The starting design is an antibody Fv modelled against an IraD/Gp25-like domain-containing protein from Persephonella hydrogeniphila, whose sequence here may cover just one domain. Numbering is sequential along each chain, without an antibody numbering scheme.

Target: MMLKTEFQNLLEDINQSIDVILFTRKGEKIFEPEFGCGIWELLDRGIEQVPVLIASVYDALNKWEKRIRVDKVKINSFEPNTGQVSIEIYYTMRNNNERGIYRGNLS

Starting design: VH: EVQLVQSGAEVKKPGDSLKISCKGSGYTFTADGIGWVRQKPGKGLEWMGIIDPDDLETRYSPSSLGQVSISVDKSISTAYLQWSSLKASDTAMYYCARALGRVTIGIGTGEFDYWGQGTLVTVSS VL: QSVLTQPPSVSAAPGQKVTISCSGSNSNIGRYEVSWYQQLPETAPKLLIYENSRRPSGIPDRFSGSKSGTSATLGITGLQTGDEADYYCGTGDYSLAAEVFGTGTKVTVL

Predicted starting complex, target first:
């Protein structure tokens, strides 16, 4: 049984990892160019189809954050003119089936 | 105990409307998705669509889009599958199933961990 | 038509092993995790395997799942007459933006 303090640290670590994955463009890490999220290239190209944006986020998290199962990627708002995206990630930790939520704003 | 209890068998004629139900109990109804799966006589399982009961986001298979409507009344923990005009080809067993987690529609496999008992719909002239 | 193809039937004697394949593509099995369902005669389907290889509580370990590339496999060892059923694989499909089931496999115990 995990202590509550250790659980909160794990949740924070996972959410920080998600944040890093989502805010890293592929190619940005010189020695690991595949790391990151493909959503930035889609936004640069003006892609507005929400399911396509969601799929790119899912693919990135599925590849780089193995501690979780991604249950839902929700686009709360999308501003086409600026490319700003408000996003929520609902997930389940694979080792203990506990649920978590990441919230972020991509711009 | 998680349970999904569906409404009873229906015998209908082509052109009739119909709304069948799936009541969830033993869990927080808005925490997990509800999918609908049909099985025509002698055939396999066919995914029809899914709804997130919390935000009512709904996804349909290509064959179901425009043919049926999926909805929820969260005050009574009940999902619905509805036709405005039934066809003979709608004769099938219809299952509801819980998709564990706040399912991202169209991306991940919903693991359908609990299933209703099925509602047999017979449409004949 | 289903994008996930399974053999129509397999059979074996009691105590033997059967395997059931589920063939897909990069838009489904190659991208998403696979579940397996058992449908006993005249009953609703039941989850057997999720996340490619994990068993829900109450599913005996003689049921196993695996995935390689764009194919998945369900294994049943120690075959019993109570295992006579239809078996379906299931997963998401990126191109269809939908969940899909395999064509189904009838298991017969000889």
């Amino acid at each position: 049984m995990m202590l509550k303090t250790e659980f909160q640290n794990l949740l924070e670590d996972i959410n920080q990892s998600i944040d890093v994955i989502l805010f890293t463009r592929k190619g940005e890490k010189i020695f690991e160019p595949e790391f990151g999220c493909g959503i930035w290239e889609l936004l640069d190209r003006g892609i507005e189809q929400v399911p396509v944006l969601i799929a790119s986020v899912y693919d990135a998290l599925n590849k780089w954050e193995k501690r979780i199962r991604v249950d839902k990627v929700k686009i709360n708002s999308f501003e086409p003119n600026t490319g700003q995206v408000s996003i929520e990630i609902y997930y389940t930790m694979r080792n203990n089936n506990e649920r978590g939520i990441y919230r972020g704003n991509l711009s | 105990e998680v349970q999904l209890v569906q409404s009873g068998a229906e015998v209908k004629k082509p052109g009739d409307s119909l709304k069948i139900s799936c009541k969830g109990s033993g869990y927080t109804f808005t925490a997990d998705g509800i999918g609908w799966v049909r099985q025509k006589p002698g055939k396999g399982l066919e995914w029809m669509g899914i709804i997130d009961p919390d935000d009512l986001e709904t996804r349909y298979s290509p064959s179901s889009l425009g043919q049926v409507s999926i909805s929820v009344d969260k005050s009574i923990s009940t999902a619905y599958l509805q036709w405005s005009s039934l066809k003979a080809s709608d004769t099938a067993m219809y299952y509801c199933a819980r998709a564990l987690g706040r399912v991202t529609i169209g991306i991940g496999t919903g693991e359908f961990d609990y299933w209703g008992q099925g509602t047999l719909v017979t449409v004949s002239s | 038509q289903s994008v996930l193809t399974q053999p129509p039937s397999v059979s074996a004697a009691p105590g033997q092993k059967v395997t059931i394949s589920c063939s897909g593509s990069n838009s489904n099995i190659g991208r998403y995790e696979v579940s397996w369902y058992q449908q006993l005669p005249e009953t609703a389907p039941k989850l057997l395997i999720y996340e490619n290889s994990r068993r829900p509580s109450g599913i005996p370990d003689r049921f196993s799942g695996s995935k390689s590339g764009t194919s998945a496999t369900l294994g049943i060892t120690g075959l019993q007459t109570g295992d006579e059923a239809d078996y379906y694989c299931g997963t998401g499909d990126y191109s269809l933006a939908a969940e899909v089931f395999g064509t189904g496999t009838k298991v017969t115990v000889l």

The heavy chain faces the target's strands. Heavy D52, D55 and E57 in CDR-H2 form salt bridges with target K72, and heavy D32 pairs with target R99. CDR-H3 runs across the strands and reaches a helix, where heavy I107 rests on target I54 and Y58. The light chain meets the same helix through R31, Y32 and Y94, while light E33 and E51 pair with R94 in a target loop. All structures and binding effects here are model predictions, and experiments might show otherwise.

Round 1. Heavy A31D, placed in the starting design, is predicted to leave binding about where it was. This CDR-H1 residue hydrogen bonds to target R99 through its backbone, which alanine and aspartate do equally well. The added carboxylate forms no salt bridge here, and the starting design remains the parent, the best design so far.

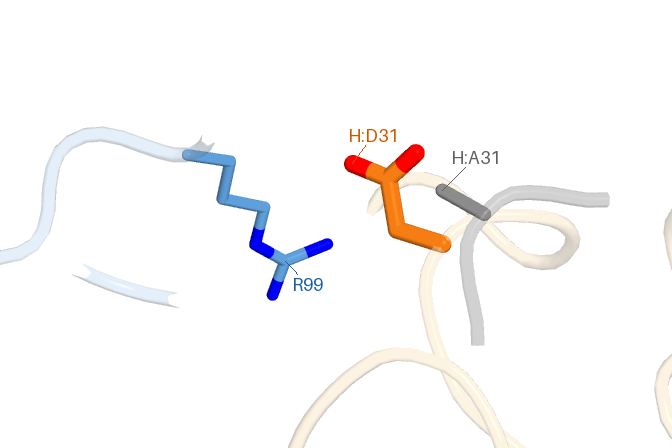
Heavy A31D beside target R99, with the old side chain gray, the new one orange and target residues blue. These views use one predicted model apiece and draw its polar contacts as dashes; a bond that most other predictions lack is treated as absent in the text.

Round 2. Introduced into the parent, heavy D52F gives a predicted affinity that is compromised. The aspartate belongs to the acidic CDR-H2 cluster around target K72. Phenylalanine removes its charge and adds bulk, either of which could disturb the lysine's site, but the variant cannot be placed reliably enough to tell. The parent stays.

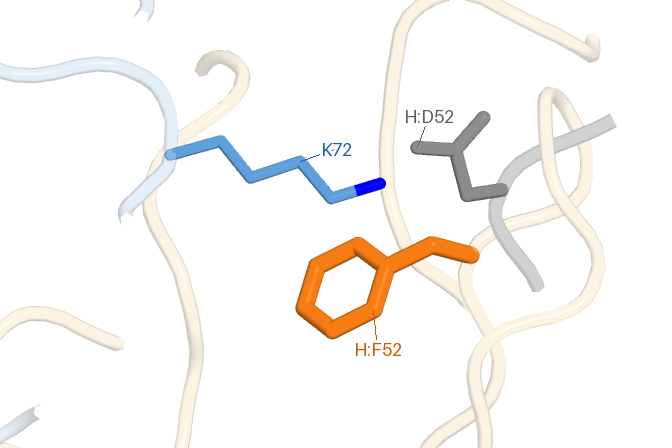
Heavy D52F with target K72.

Round 3. Predicted affinity for the target after heavy R102L: reduced. In the parent, this CDR-H3 arginine lies against target K72 and Y90, despite sharing the lysine's charge. Leucine would remove that repulsion, yet the variant has no dependable pose. The arginine's long reach may be worth more than its charge costs, and it is kept.

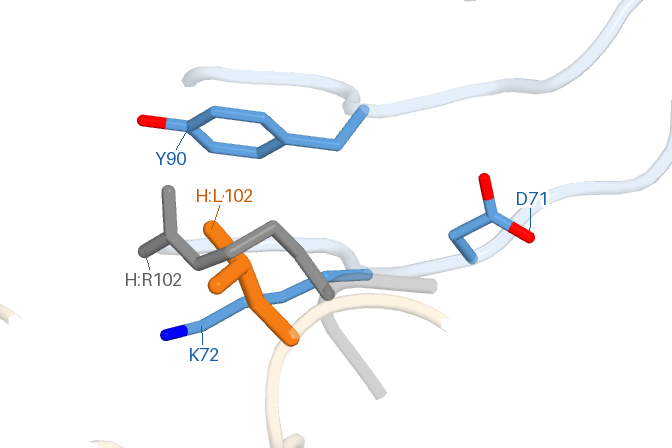
Heavy R102L with target D71, K72 and Y90.

Round 4. Heavy D32R/D55Y/E57Q/T104Y, when placed in the parent, shifts predicted binding unfavorably. The replaced acids paired with target R99, K72 and K74, and the threonine hydrogen bonded to the backbone of target V73. Stripping acids from a basic surface and setting arginine opposite arginine are plausible causes, though the pose is uncertain and no single substitution can be blamed. None is kept.

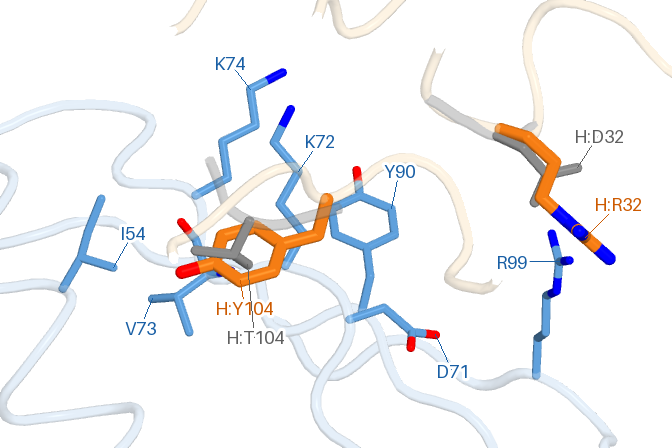
Heavy T104Y and D32R laid onto the parent's pose, with target residues including K72, V73 and R99.

Round 5. Introduced together, heavy A31D/G110A and light E33D/Y94F give a predicted affinity that is improved. Heavy D31 retains the backbone bond to target R99, and heavy 110 in CDR-H3 has no lasting target contact before or after. The shorter acid at light 33 in CDR-L1 still pairs with target R94, and light F94 in CDR-L3 covers target A55 without needing a hydroxyl. Heavy I107 now also reaches A55, while heavy E111 loses its salt bridge to target R69.

Closer helix packing or a stiffer CDR-H3 could contribute, but the credit belongs to the set, and heavy A31D alone was neutral. This variant becomes the parent.

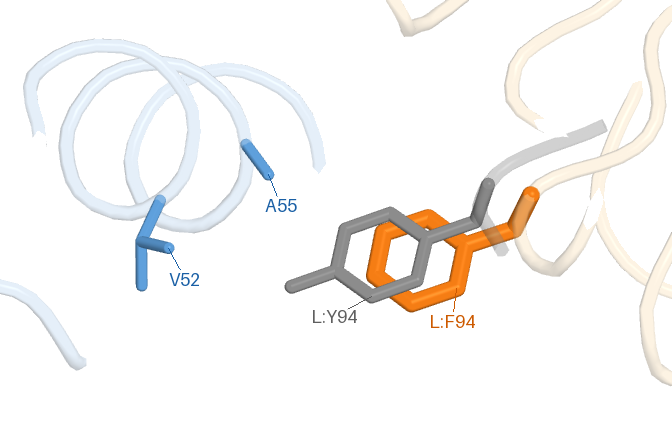
Light Y94F with target V52 and A55.

Round 6. Predicted affinity after heavy D52E/D55W/R102M: sharply reduced. All of these positions border target K72. Glutamate keeps the charge but lengthens the side chain, tryptophan replaces a salt-bridging acid, and methionine replaces the arginine lying against target Y90. The lysine's surroundings may tolerate little reshaping, although no trustworthy pose shows how they change. The parent stands.

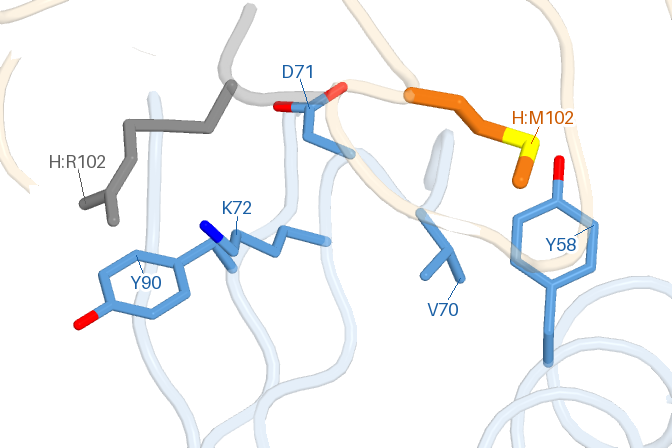
Heavy R102M laid onto the parent's pose, with target residues including D71, K72 and Y90.

Round 7. Heavy D31Q/D32S/V103I with light F94V, when placed in the parent, shifts predicted binding very unfavorably. The set removes the CDR-H1 acids near target R99, enlarges a CDR-H3 valine that grazes target D71 and K72, and shrinks the side chain covering target A55. The model cannot settle on a pose, so these effects remain unseparated and the set is dropped.

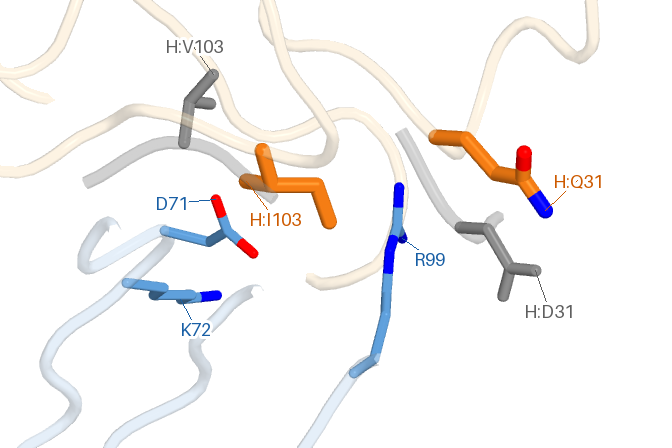
Heavy V103I and D31Q with target D71, K72 and R99.

Round 8. Introduced into the parent, heavy D32H/T104V/I105F/I107F gives a predicted affinity that is severely compromised. Heavy 32 gives up the acid paired with target R99, and valine at heavy 104 lacks the hydroxyl that can bond to the backbone of target V73. Phenylalanines replace heavy I105, which had no steady partner, and heavy I107, which fitted against target I54, A55 and Y58. Lost hydrogen bonding or crowding could be responsible, but the pose is unresolved. The parent is unchanged.

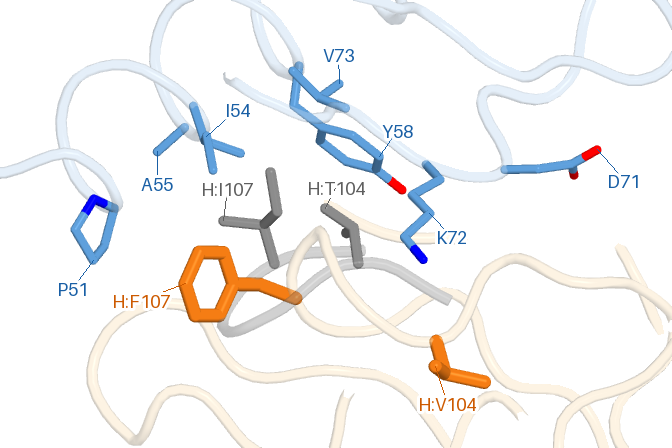
Heavy I107F and T104V with target residues including I54, A55, Y58 and V73.

Round 9. Predicted affinity after heavy D32H alone: improved. Histidine exchanges the salt bridge with target R99 for a hydrogen bond, and heavy T104 gains a hydrogen bond to the backbone of target D71. Meanwhile, heavy D31 loses its backbone bond to R99, heavy D55 lets go of target K74, and light F94 leaves target A55.

The gain may come from CDR-H3 seating better on the strand, though the contacts point both ways. This substitution was also in round 8, so a set's result need not describe each member. Heavy H32 enters the parent.

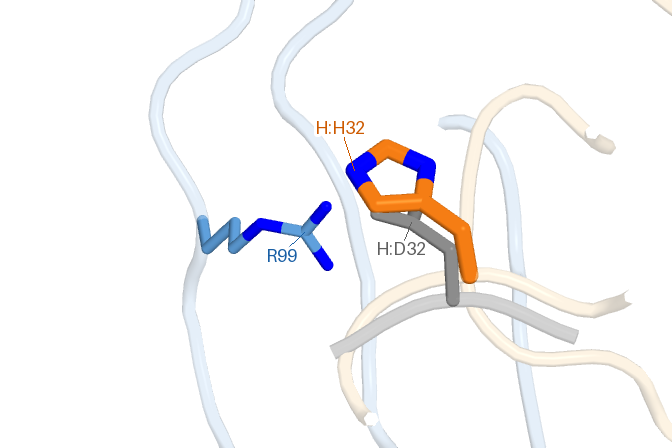
Heavy D32H with target R99.

Round 10. Heavy E111P, when placed in the parent, shifts predicted binding very unfavorably. The glutamate by now only brushes target R69, proline makes no lasting contact, and light F94 returns to target A55. These small changes do not explain so large a loss. Proline may instead distort the backbone near the base of CDR-H3, and it is not kept.

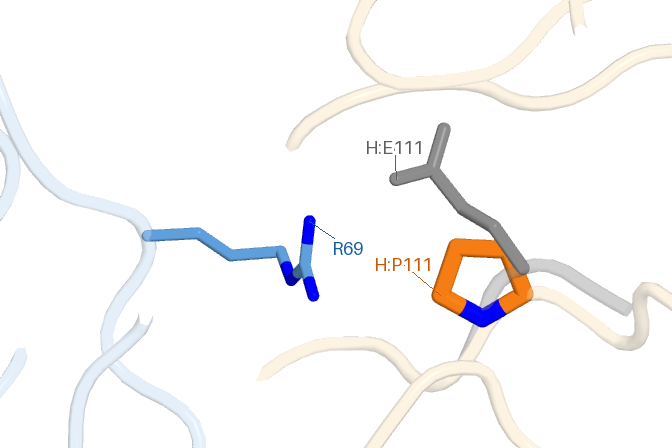
Heavy E111P with target R69.

Round 11. Introduced into the parent, heavy V103Q/T104I/I107Y gives a predicted affinity that is badly compromised. Heavy V103 and T104 had hydrogen bonded along target D71, K72 and V73, largely through backbone atoms. Their replacements merely rest against D71 and K72. Heavy Y107 contacts target P51 and I54 in place of A55 and Y58. Heavy L100 also leaves target R69, and heavy R102 draws away from target K72 and K74, although light F94 regains A55.

CDR-H3 appears to have slipped, trading directional bonds for less specific packing. The parent stays.

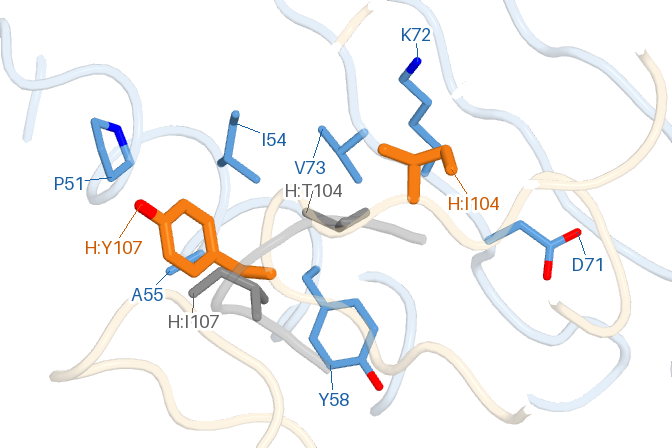
Heavy I107Y and T104I with target residues including P51, I54, Y58, D71, K72 and V73.

Round 12. Predicted affinity after heavy D31H/D52P/I107V with light R54I: greatly reduced. The parent's residues touch, in that order, target R99, K72, the A55 and Y58 patch, and R94. Among other changes, proline removes a salt bridge and isoleucine cannot reproduce the light arginine's bond to the R94 backbone. With so much altered and no reliable pose, the cause stays open. Nothing carries forward.

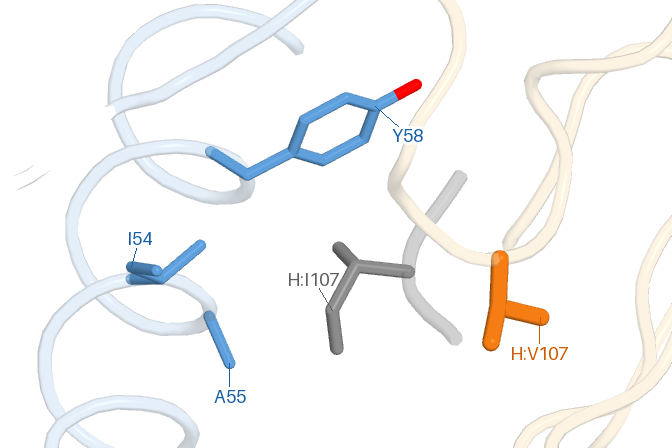
Heavy I107V laid onto the parent's pose, with target I54, A55 and Y58.

Round 13. Heavy L100E/I107F with light D33Y/E51W, when placed in the parent, shifts predicted binding very unfavorably. The light acids had paired with target R94, and light E51 in CDR-L2 also with target R69. Aromatic rings cannot supply that charge. The heavy substitutions alter packing against R69 and the helix, and any help from the new glutamate is insufficient. The binding mode is uncertain, and the set is discarded.

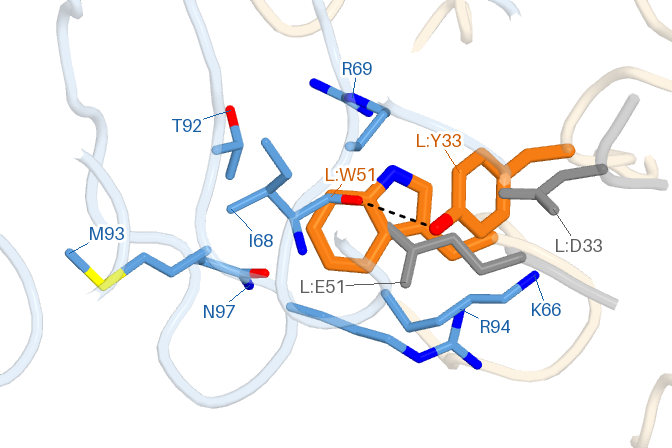
Light E51W and D33Y with target residues including R69, R94 and N97.

Round 14. Introduced into the parent, heavy T109Q gives a predicted affinity that is compromised. This CDR-H3 threonine only skims target Y58, whereas the longer glutamine hydrogen bonds to it. The contacts therefore do not account for the loss, though the new bond may not repay the cost of fixing a flexible side chain. The parent keeps its threonine.

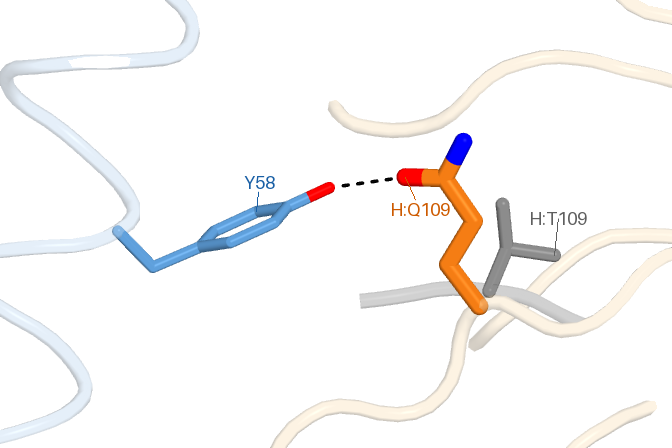
Heavy T109Q with target Y58.

Round 15. Predicted affinity after heavy D55W/G101R/G108P with light Y50N: sharply reduced. Heavy D55 had paired with target K72, and light Y50 in the framework lightly touched target N97. Arginine at heavy 101 brings bulk and positive charge near target R69, D71 and R99, while proline at heavy 108 constrains the loop beside target Y58. The glycines may provide room and flexibility that CDR-H3 needs, but no credible pose confirms this. The parent is retained.

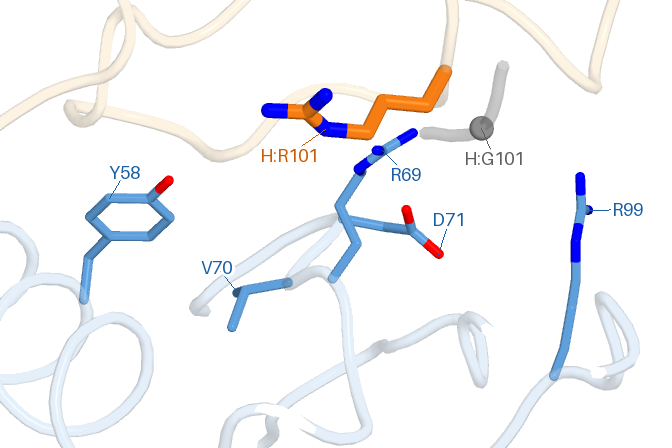
Heavy G101R with target residues including R69, D71 and R99.

Round 16. Heavy T109Q/E111Q with light E99P, when placed in the parent, shifts predicted binding favorably. Heavy Q109 and Q111 only graze target Y58 and R69, like the residues they replace, and light 99 in CDR-L3 stays without a steady target contact. Light R54 gains a hydrogen bond to target N95.

Since heavy T109Q alone was unfavorable, the benefit presumably depends on the other substitutions or on the combination. Removing acids that form no salt bridge to the target, or stiffening CDR-L3, might help, but the contacts say little. This variant becomes the parent.

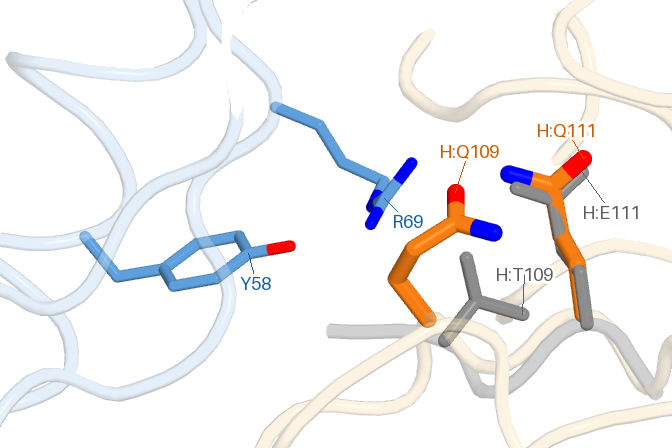
Heavy T109Q and E111Q with target Y58 and R69.

Round 17. Introduced into the parent, heavy L100Y gives a predicted affinity that is severely compromised. Tyrosine keeps this CDR-H3 position against target R69 and adds a hydrogen bond to target N97. Light F94 regains target A55, and light R54 exchanges packing against target R94 for a bond to its backbone. Heavy D52 loses its packing against target K72, and heavy R102 moves away from target K74. The larger ring may nudge the whole interface, though the contacts hardly explain the size of the loss. Leucine stays.

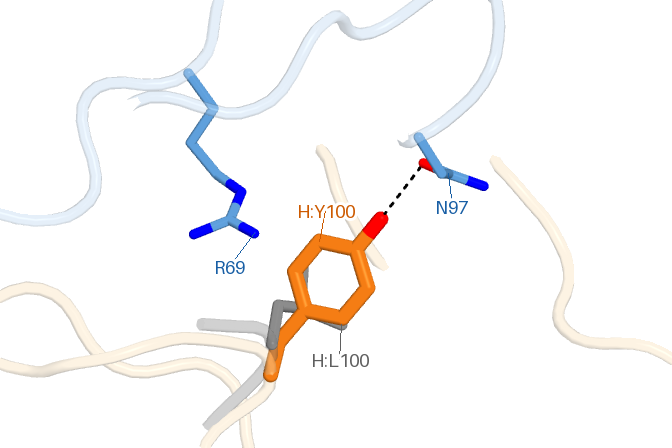
Heavy L100Y with target R69 and N97.

The best design is the round 16 variant, carrying heavy A31D/D32H/T109Q/G110A/E111Q and light E33D/Y94F/E99P. Its predicted binding is far better than the starting design's, with moderate confidence in the modelled interface.

Final design: VH: EVQLVQSGAEVKKPGDSLKISCKGSGYTFTDHGIGWVRQKPGKGLEWMGIIDPDDLETRYSPSSLGQVSISVDKSISTAYLQWSSLKASDTAMYYCARALGRVTIGIGQAQFDYWGQGTLVTVSS VL: QSVLTQPPSVSAAPGQKVTISCSGSNSNIGRYDVSWYQQLPETAPKLLIYENSRRPSGIPDRFSGSKSGTSATLGITGLQTGDEADYYCGTGDFSLAAPVFGTGTKVTVL

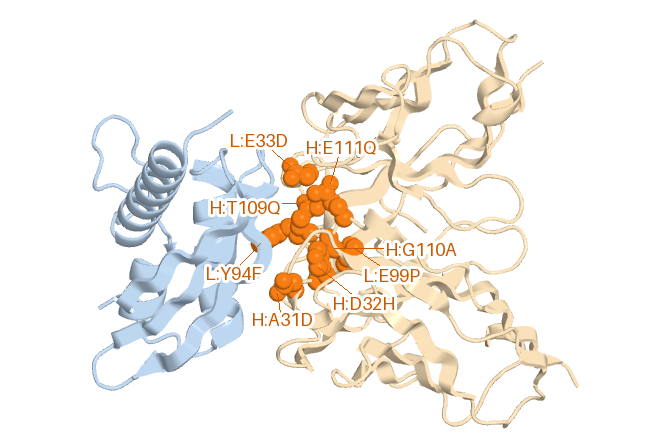
The whole final complex, with the target pale blue, the binder pale orange and side chains that differ from the start as orange spheres.

Against this target, the predictions favor acids placed opposite its basic residues. Heavy D52, D55 and E57 surround target K72, and light D33 and E51 hold target R94, with E51 also reaching R69. At target R99, the best design combines a salt bridge from heavy D31 with a hydrogen bond from heavy H32. Light R31 pairs with target D59, and light R54 engages the loop at target R94 and N95.

In CDR-H3, the predictions favor leucine at heavy 100 against target R69, a long arginine at heavy 102 across target K72 and Y90, and compact heavy V103 and T104 hydrogen bonded along target D71 to V73. Heavy I107 supplies a medium-sized hydrophobe for target A55 and Y58. Support for heavy 103, 104 and 107 and for the light acids comes only from contacts and grouped substitutions.

The predictions argue against aromatic rings at heavy 52 and 100, leucine at heavy 102, proline at heavy 111 and, less specifically, sets that strip the salt-bridging acids or add bulk to CDR-H3. An extra hydrogen bond does not guarantee a predicted gain. The favored changes are modest ones at the rim that leave the core around target K72 and R94 largely intact.